# Mutating a nanobody against a clostridial L-serine deaminase

The target was L-serine deaminase from Clostridium, possibly a single domain of the enzyme. Its modelled binding site combined nonpolar side chains with charged and polar groups on helices and loops.

Target sequence: MDISIMDVIGPVMIGPSSSHTAGAARLGGAARALCGKTFNRAEFGLHGSFAKTYRGHGTDLALLAGIIGMSPEDGRIPDAFQIAAEQGLTWKFFEKQMEGVHENAVEIRLFDGEEQVLCMVGSSIGGGRIMINDLNGCRIDLSAELPAIVISHMDRKGMIHQITSVLLDEDMNVGTLKLTRNTKGEHALSIIEVDESVDDKILERLRRIPDVLSVQAVQI

Starting nanobody: QVQLVESGGGLVQAGGSLRLSCGASGTKIIPDRMGWYRQASGKQRELVASISDIGITNYADSVKGRFTISRDNAKNTVYLQMNSLKPEDTAVYYCKATLKIAPGPSEYWGQGTQVTVSS

Backbone model:
């Protein structure tokens, strides 16, 4: 993988300066954004090249930095472990073999005590770019380069109609829409990339649709 | 301890502008949401504007088009630009921050700054 395009314009000049580190911070940020609940513990299962190199490139710092809200350019990334520990967050990093994923993949699990509140698999694919491969057991393959709305809902007739009616009323232009099921007749995820910035009014309207379980927005 | 410190309040004539700022100290964790609430004498505290760590905003209908919220995550600071001020905007303005990391308090409030708009 060649990152030459990003050498000029990438997140290079503050803290860890590689596209490897920027992608890691964006993965942490994505997990944080997609988590609709508070958490106090994080587990990072690292695959392939991530597992082999994470300490030497500051990948572990960057992943945790993203979890605590730092952007890839944040000059405080080198302090992420100290900052997180002072706030009472605990974490661990370990190697995890995964099939069908990029060599720089991570599984991020977030917990509130013993309750798992998020499981995300994501990849750092070069140039500081990411792919969110899976969310809570559903394959989603979302780059989040456009603003994206991720809706967990019951697998009910008419759900897409209700969701898109809200988006139309709010004058949102849909770039992509994907519905994926975890279990037929039970739960689904709707992933919608839009051209416009997302405000909280739209998210709250979506949350009021019957059988919607959660609504989160992500922008990388 | 996490503390929120507001500044920028004061007296201004109707039609004027003020800019409020609020810095969060005592933590380097980026708040998941920061915002402004106000309480006029004899009324309940109400949301004015809030903004998430990724820029998702929420405005009260009464201030849309006149007020703009923004934040600087590196400084843990939120700003409220208030334009076209009206006497009914007179209130104590409170900064609020929420944290996504448990344990500990998930919400923090500032002590407030007075904004007075004269007719």
């Amino acid at each position: 993988m060649d990152i030459s395009i990003m050498d000029v314009i990438g997140p290079v000049m503050i803290g860890p300066s590689s596209s490897h580190t920027a992608g890691a911070a964006r993965l942490g940020g994505a997990a944080r954004a997609l988590c609709g609940k508070t958490f106090n513990r994080a587990e990072f299962g690292l695959h392939g090249s991530f597992a082999k190199t994470y300490r030497g490139h500051g990948t572990d710092l960057a992943l945790l930095a993203g979890i605590i809200g730092m952007s890839p350019e944040d000059g405080r990334i080198p302090d992420a472990f100290q900052i997180a520990a002072e706030q009472g967050l605990t974490w661990k990093f370990f190697e995890k073999q995964m099939e069908g994923v990029h060599e720089n993949a991570v599984e991020i699990r977030l917990f509130d005590g013993e309750e798992q509140v998020l499981c995300m698999v994501g990849s750092s694919i070069g140039g500081g770019r990411i792919m969110i491969n899976d969310l809570n057991g559903c394959r989603i393959d979302l780059s989040a380069e456009l603003p994206a709305i991720v809706i967990s809902h019951m697998d009910r007739k008419g759900m897409i109609h209700q969701i898109t009616s809200v988006l139309l009323d709010e004058d949102m232009n849909v770039g992509t829409l994907k519905l994926t099921r975890n279990t037929k007749g039970e739960h689904a995820l709707s992933i919608i990339e839009v051209d416009e910035s997302v405000d909280d009014k739209i998210l709250e309207r979506l949350r009021r649709i019957p059988d919607v379980l959660s609504v989160q927005a992500v922008q990388i | 301890q996490v503390q929120l410190v507001e500044s920028g309040g004061g007296l201004v004539q109707a039609g004027g502008s003020l800019r409020l700022s609020c810095g969060a100290s005592g933590t380097k964790i980026i708040p998941d949401r920061m915002g402004w609430y106000r309480q006029a004498s004899g009324k309940q505290r109400e949301l004015v504007a809030s903004i998430s760590d990724i820029g998702i905003t929420n405005y009260a209908d009464s201030v849309k088009g006149r007020f703009t919220i923004s934040r600087d995550n590196a400084k843990n600071t939120v700003y409220l630009q208030m334009n076209s001020l009206k006497p009914e905007d007179t209130a104590v303005y409170y900064c609020k921050a929420t944290l996504k990391i448990a344990p500990g308090p998930s919400e923090y409030w500032g002590q407030g700054t007075q904004v007075t708009v004269s007719s």

All structures and binding effects described here were computed, and none was measured. Numbering is sequential along each chain, with no antibody scheme applied.

Initially, the nanobody's CDR1 lay against target I68, M70 and I83, its CDR2 reached target R32 and D200, and its CDR3 met target F39 and L89. Each mutant was made from, and compared with, the working design, meaning the best one so far.

## I54Y

I54Y in CDR2 was computed to be roughly neutral and was not kept. The isoleucine had only grazed target A217, V218 and Q219, whereas tyrosine rested against target I220. New contacts elsewhere may have been offset by losses, including the backbone hydrogen bond between binder T57 and target D200.

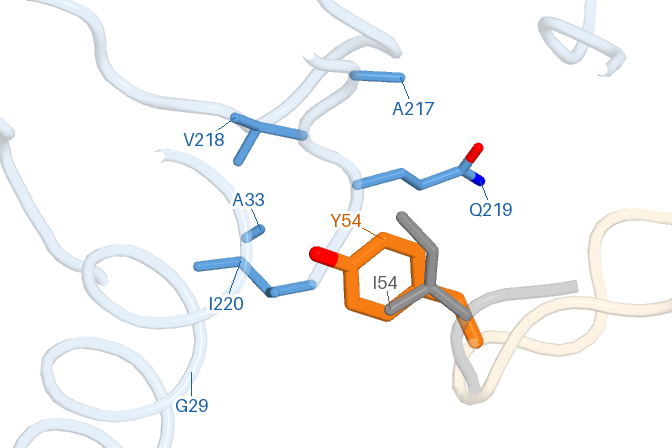
I54Y near target Q219 and I220, with the old side chain gray, the new one orange and target residues blue. Dashes in these pictures mark polar contacts in a single prediction; a bond that most other predictions lack is treated as absent in the text.

## I30D

The CDR1 mutation I30D was predicted to diminish binding sharply. The isoleucine had nestled against target G69 and M70 while its backbone hydrogen-bonded to target R32 and I68. The mutant could not be placed reliably, plausibly because a carboxylate is costly to bury against a nonpolar patch.

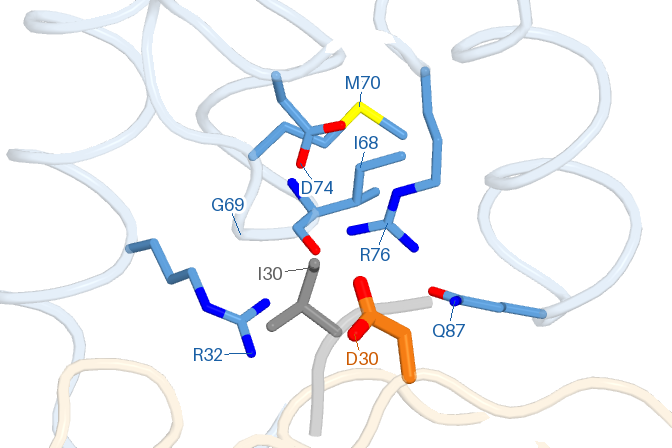
I30D with target R32, I68, G69 and M70.

## I30L

I30L, at the same position, was inferior by the score. Leucine kept the backbone hydrogen bonds and the contact with target G69 but lost target M70, and binder N73 no longer bonded to target R76. Hydrophobicity alone seemed insufficient: isoleucine's branching probably fitted this patch better.

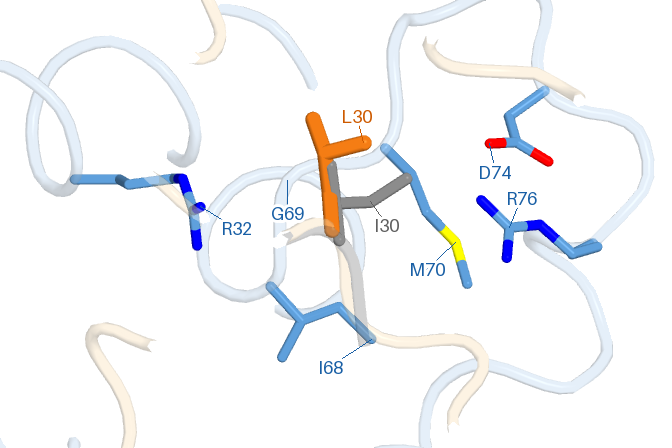
I30L beside target I68, G69 and M70.

## P31Y

The CDR1 mutant P31Y was expected to be a weaker binder. Proline had made only marginal contact with target R32, and the mutant's pose was too uncertain to interpret. Proline restricts the backbone, so it may have served to shape the loop.

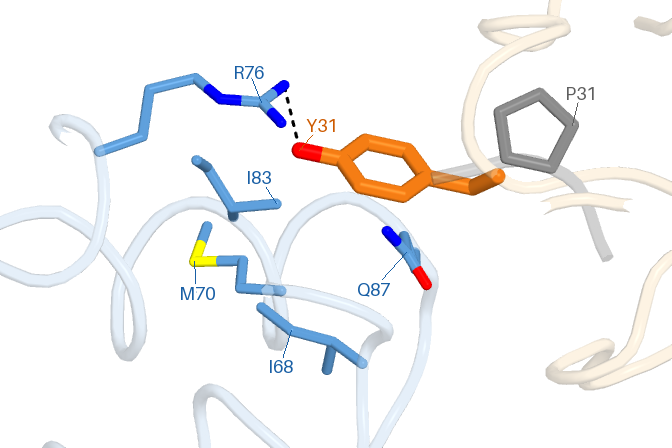
P31Y with target I68, M70, R76 and I83.

## D32Y

Also in CDR1, D32Y was computed to be highly unfavorable. The binder's aspartate had sat at the fringe of target R32, and tyrosine yielded no dependable pose. So slight a contact did not explain the drop, although a small acid may suit the neighborhood of an arginine better than a bulky ring.

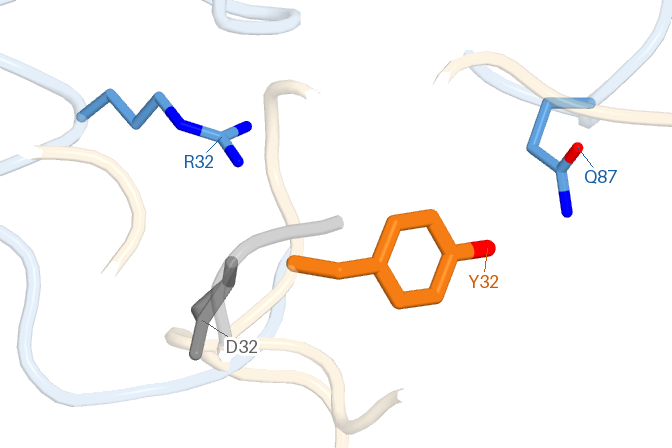
D32Y, laid onto the earlier design's pose, with target R32 and Q87.

## N58V

N58V in CDR2 was predicted to diminish binding. Asparagine had lain against target D200, whereas valine met target D199. The backbone bond from binder T57 to target D200 disappeared, as did contacts with target I83 and G88. A polar side chain probably suited this acidic stretch better.

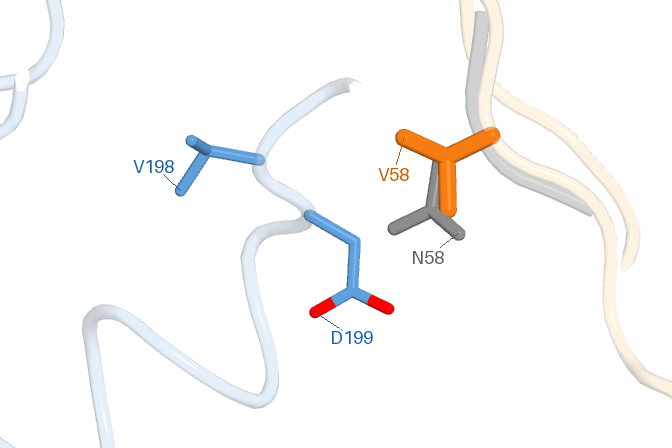
N58V near target V198 and D199, with the old binder laid onto the new pose.

## K28L

The CDR1 mutant K28L was superior by the score and became the working design. Lysine had touched target I83 and made a backbone hydrogen bond to target R76. Leucine only brushed these residues and target Q87, and binder P103 left target G88. The contacts did not account for the gain, but removing a positive charge near target R76 may have helped.

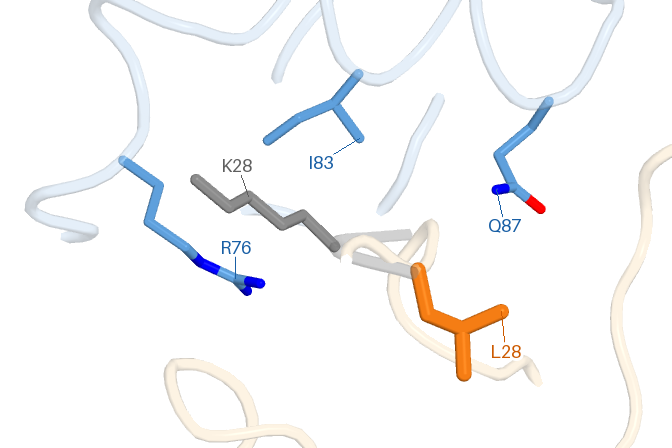
K28L alongside target R76, I83 and Q87.

## P31E

With P31E in CDR1, the nanobody was expected to be a much weaker binder. Like proline, glutamate scarcely met target R32. Binder D32 gained a salt bridge to that arginine, but binder I30 lost its backbone bond to it, and binder I29 came away from target I68 and Q87. Together with P31Y, this suggested that the loop depended on proline's rigidity.

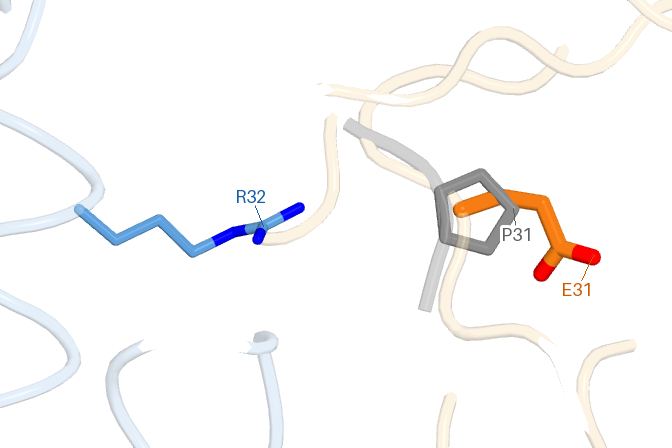
P31E near target R32.

## I56F

I56F in CDR2 was far inferior by the score. In the working design, isoleucine had fitted against target V198, D199, D200 and L203. Phenylalanine kept only V198 of these and turned toward target A217 and Q219, while the backbone bond from binder T57 to target D200 was lost. The ring was probably too bulky for the original niche.

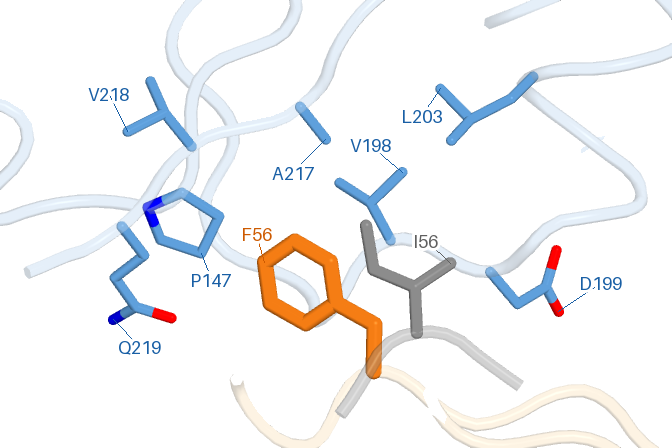
I56F among target V198, D199, L203, A217 and Q219.

## P103R

P103R in CDR3 was predicted to boost binding and was carried forward, giving K28L+P103R. Proline had simply rested against target N40. Arginine lay along target N40 and G88 and hydrogen-bonded to the backbone of both. A long side chain rich in donors appeared well suited to these backbone groups, despite some contacts lost by binder I29 and K100.

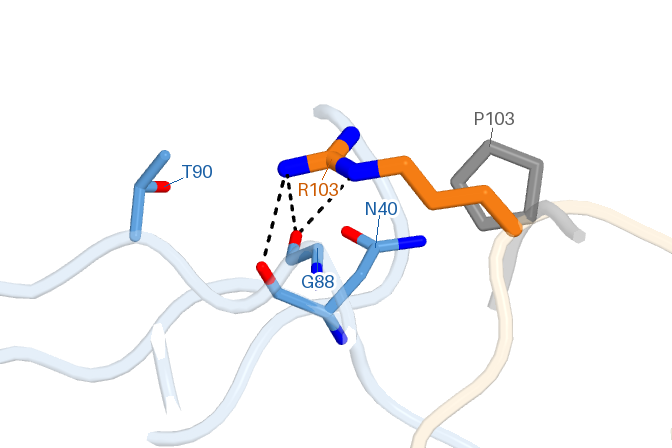
P103R with target N40, G88 and T90.

## I101L

The conservative CDR3 mutation I101L was computed to be unfavorable. Isoleucine had bridged the hydrophobic cluster of target F39, I68 and L89, whereas leucine retained only F39. Neighboring contacts shifted in both directions, but poorer filling of this cluster was the likeliest cause.

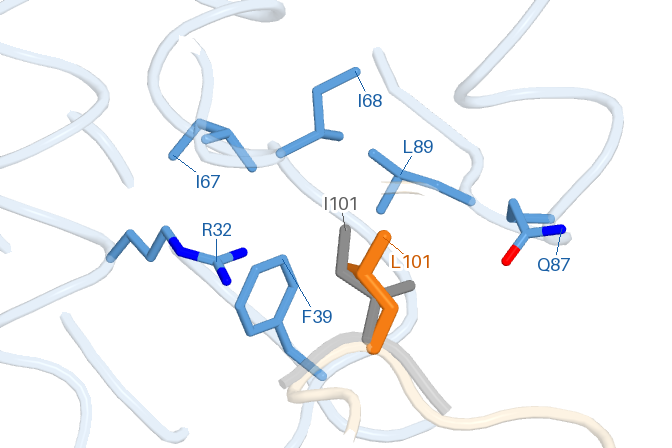
I101L at target F39, I68 and L89.

## I101Y

I101Y was predicted to diminish binding greatly. Tyrosine kept target F39 and L89 but exchanged target I68 for Q87. Binder A102 lost its hydrogen bond to target N40, and binder R103 lost its bonds to target N40 and G88, suggesting that the ring displaced CDR3. Neither replacement at this position reached target I68.

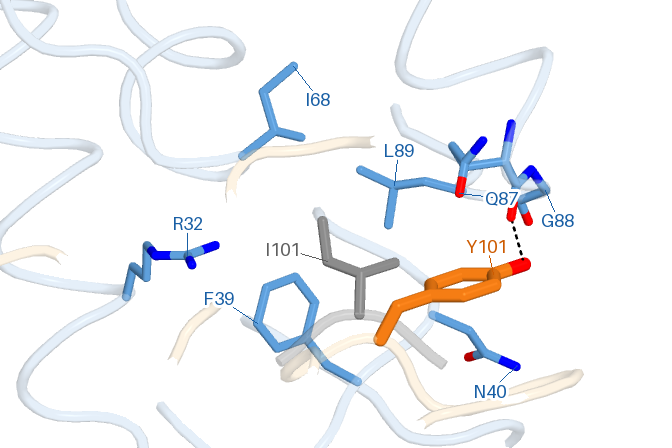
I101Y with target F39, N40, I68, Q87 and L89.

## R103Y

The CDR3 mutant R103Y was expected to be a weaker binder. Tyrosine reproduced arginine's packing and hydrogen bonds with target N40 and G88, and binder I56 added a contact with target Q219. The contacts therefore left the decline unexplained, though arginine's charge or flexibility may have mattered.

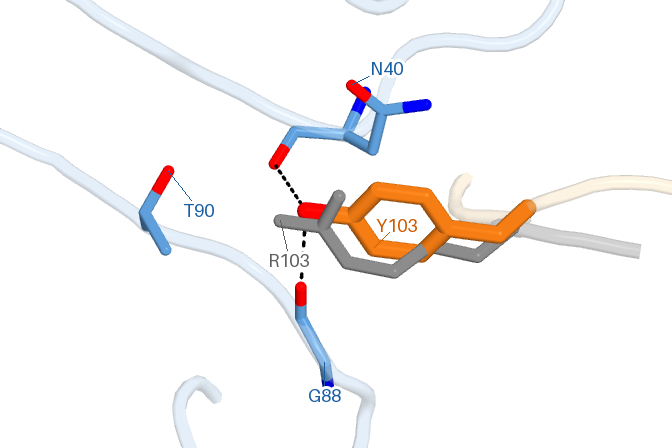
R103Y beside target N40, G88 and T90.

## L99W

L99W in CDR3 was inferior by the score. Both leucine and tryptophan only skimmed target T38, so the extra bulk added no direct packing. Binder I30 and K100 gained hydrogen bonds, while K100 stopped lying against target R32. These mixed changes offered no clear explanation.

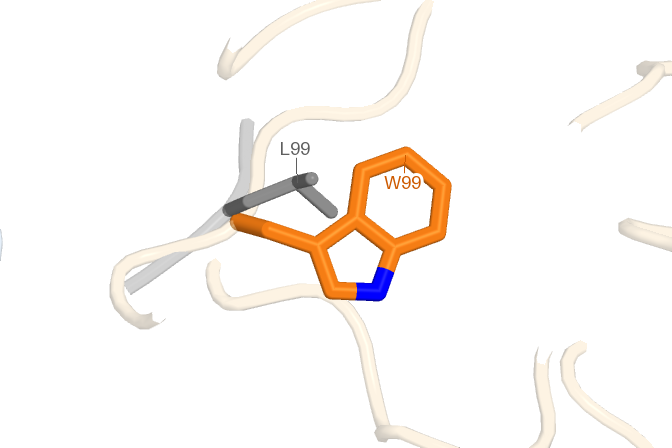
L99W, with no target residue close enough to be drawn.

## D53G

D53G in CDR2 was computed to be favorable and joined the working design. Aspartate had formed a salt bridge with target R32, whereas glycine made no lasting target contact. Binder D32 took over the bridge, and binder I30 settled against target I68 while losing its backbone bond to target R32. Removing a competing acid may have let CDR1 seat better. The new bridge was not sufficient in itself, since P31E had also produced it.

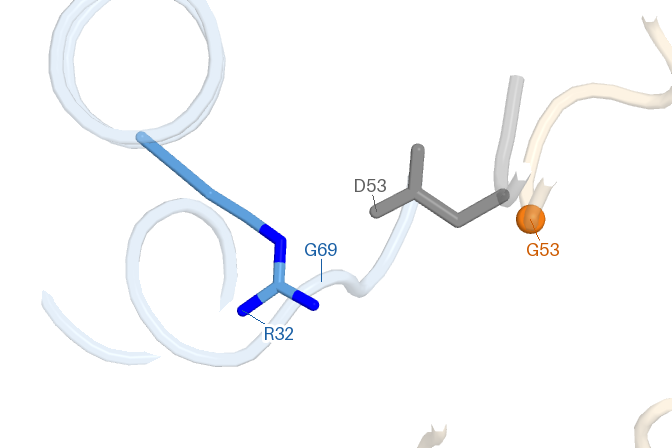
D53G near target R32 and G69.

## The resulting design

The best design overall was K28L+D53G+P103R. It was far superior to the starting nanobody by the score, and its interface was predicted with confidence.

Final nanobody: QVQLVESGGGLVQAGGSLRLSCGASGTLIIPDRMGWYRQASGKQRELVASISGIGITNYADSVKGRFTISRDNAKNTVYLQMNSLKPEDTAVYYCKATLKIARGPSEYWGQGTQVTVSS

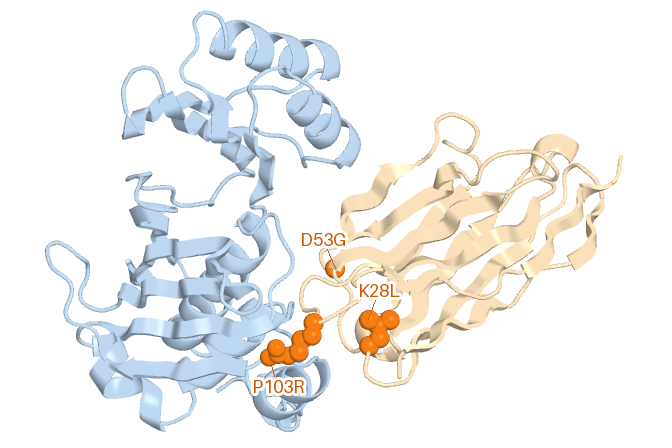
The final complex, with the target pale blue, the binder pale orange and the side chains that differ from the start shown as orange spheres.

## What the predictions favored

The predictions favored isoleucine at three hydrophobic anchors: binder I30 against target I68, G69 and M70; binder I101 against target F39, I68 and L89; and binder I56 beside target D199. Shape appeared to matter, since even leucine fell short at positions 30 and 101.

Polar contacts surrounded these anchors. Binder D32 paired with target R32, and binder R33 with target D200. Binder K100 and A102 bonded to the backbone of target F39, and arginine was the preferred residue tried at 103, engaging target N40 and G88. Binder R33, K100 and A102 were never mutated, so their importance was inferred from structure alone. Binder K64 sat near the like-charged target K201, a possible liability that also went untested.

Elsewhere in the binder, the predictions preferred leucine to lysine at 28, glycine to aspartate at 53 and asparagine to valine at 58. They argued against an acid at 30, against replacing P31, and against aromatic rings at 32, 56, 99, 101 and 103. Of the aromatic mutations tried, only I54Y was tolerated, and it brought no predicted gain.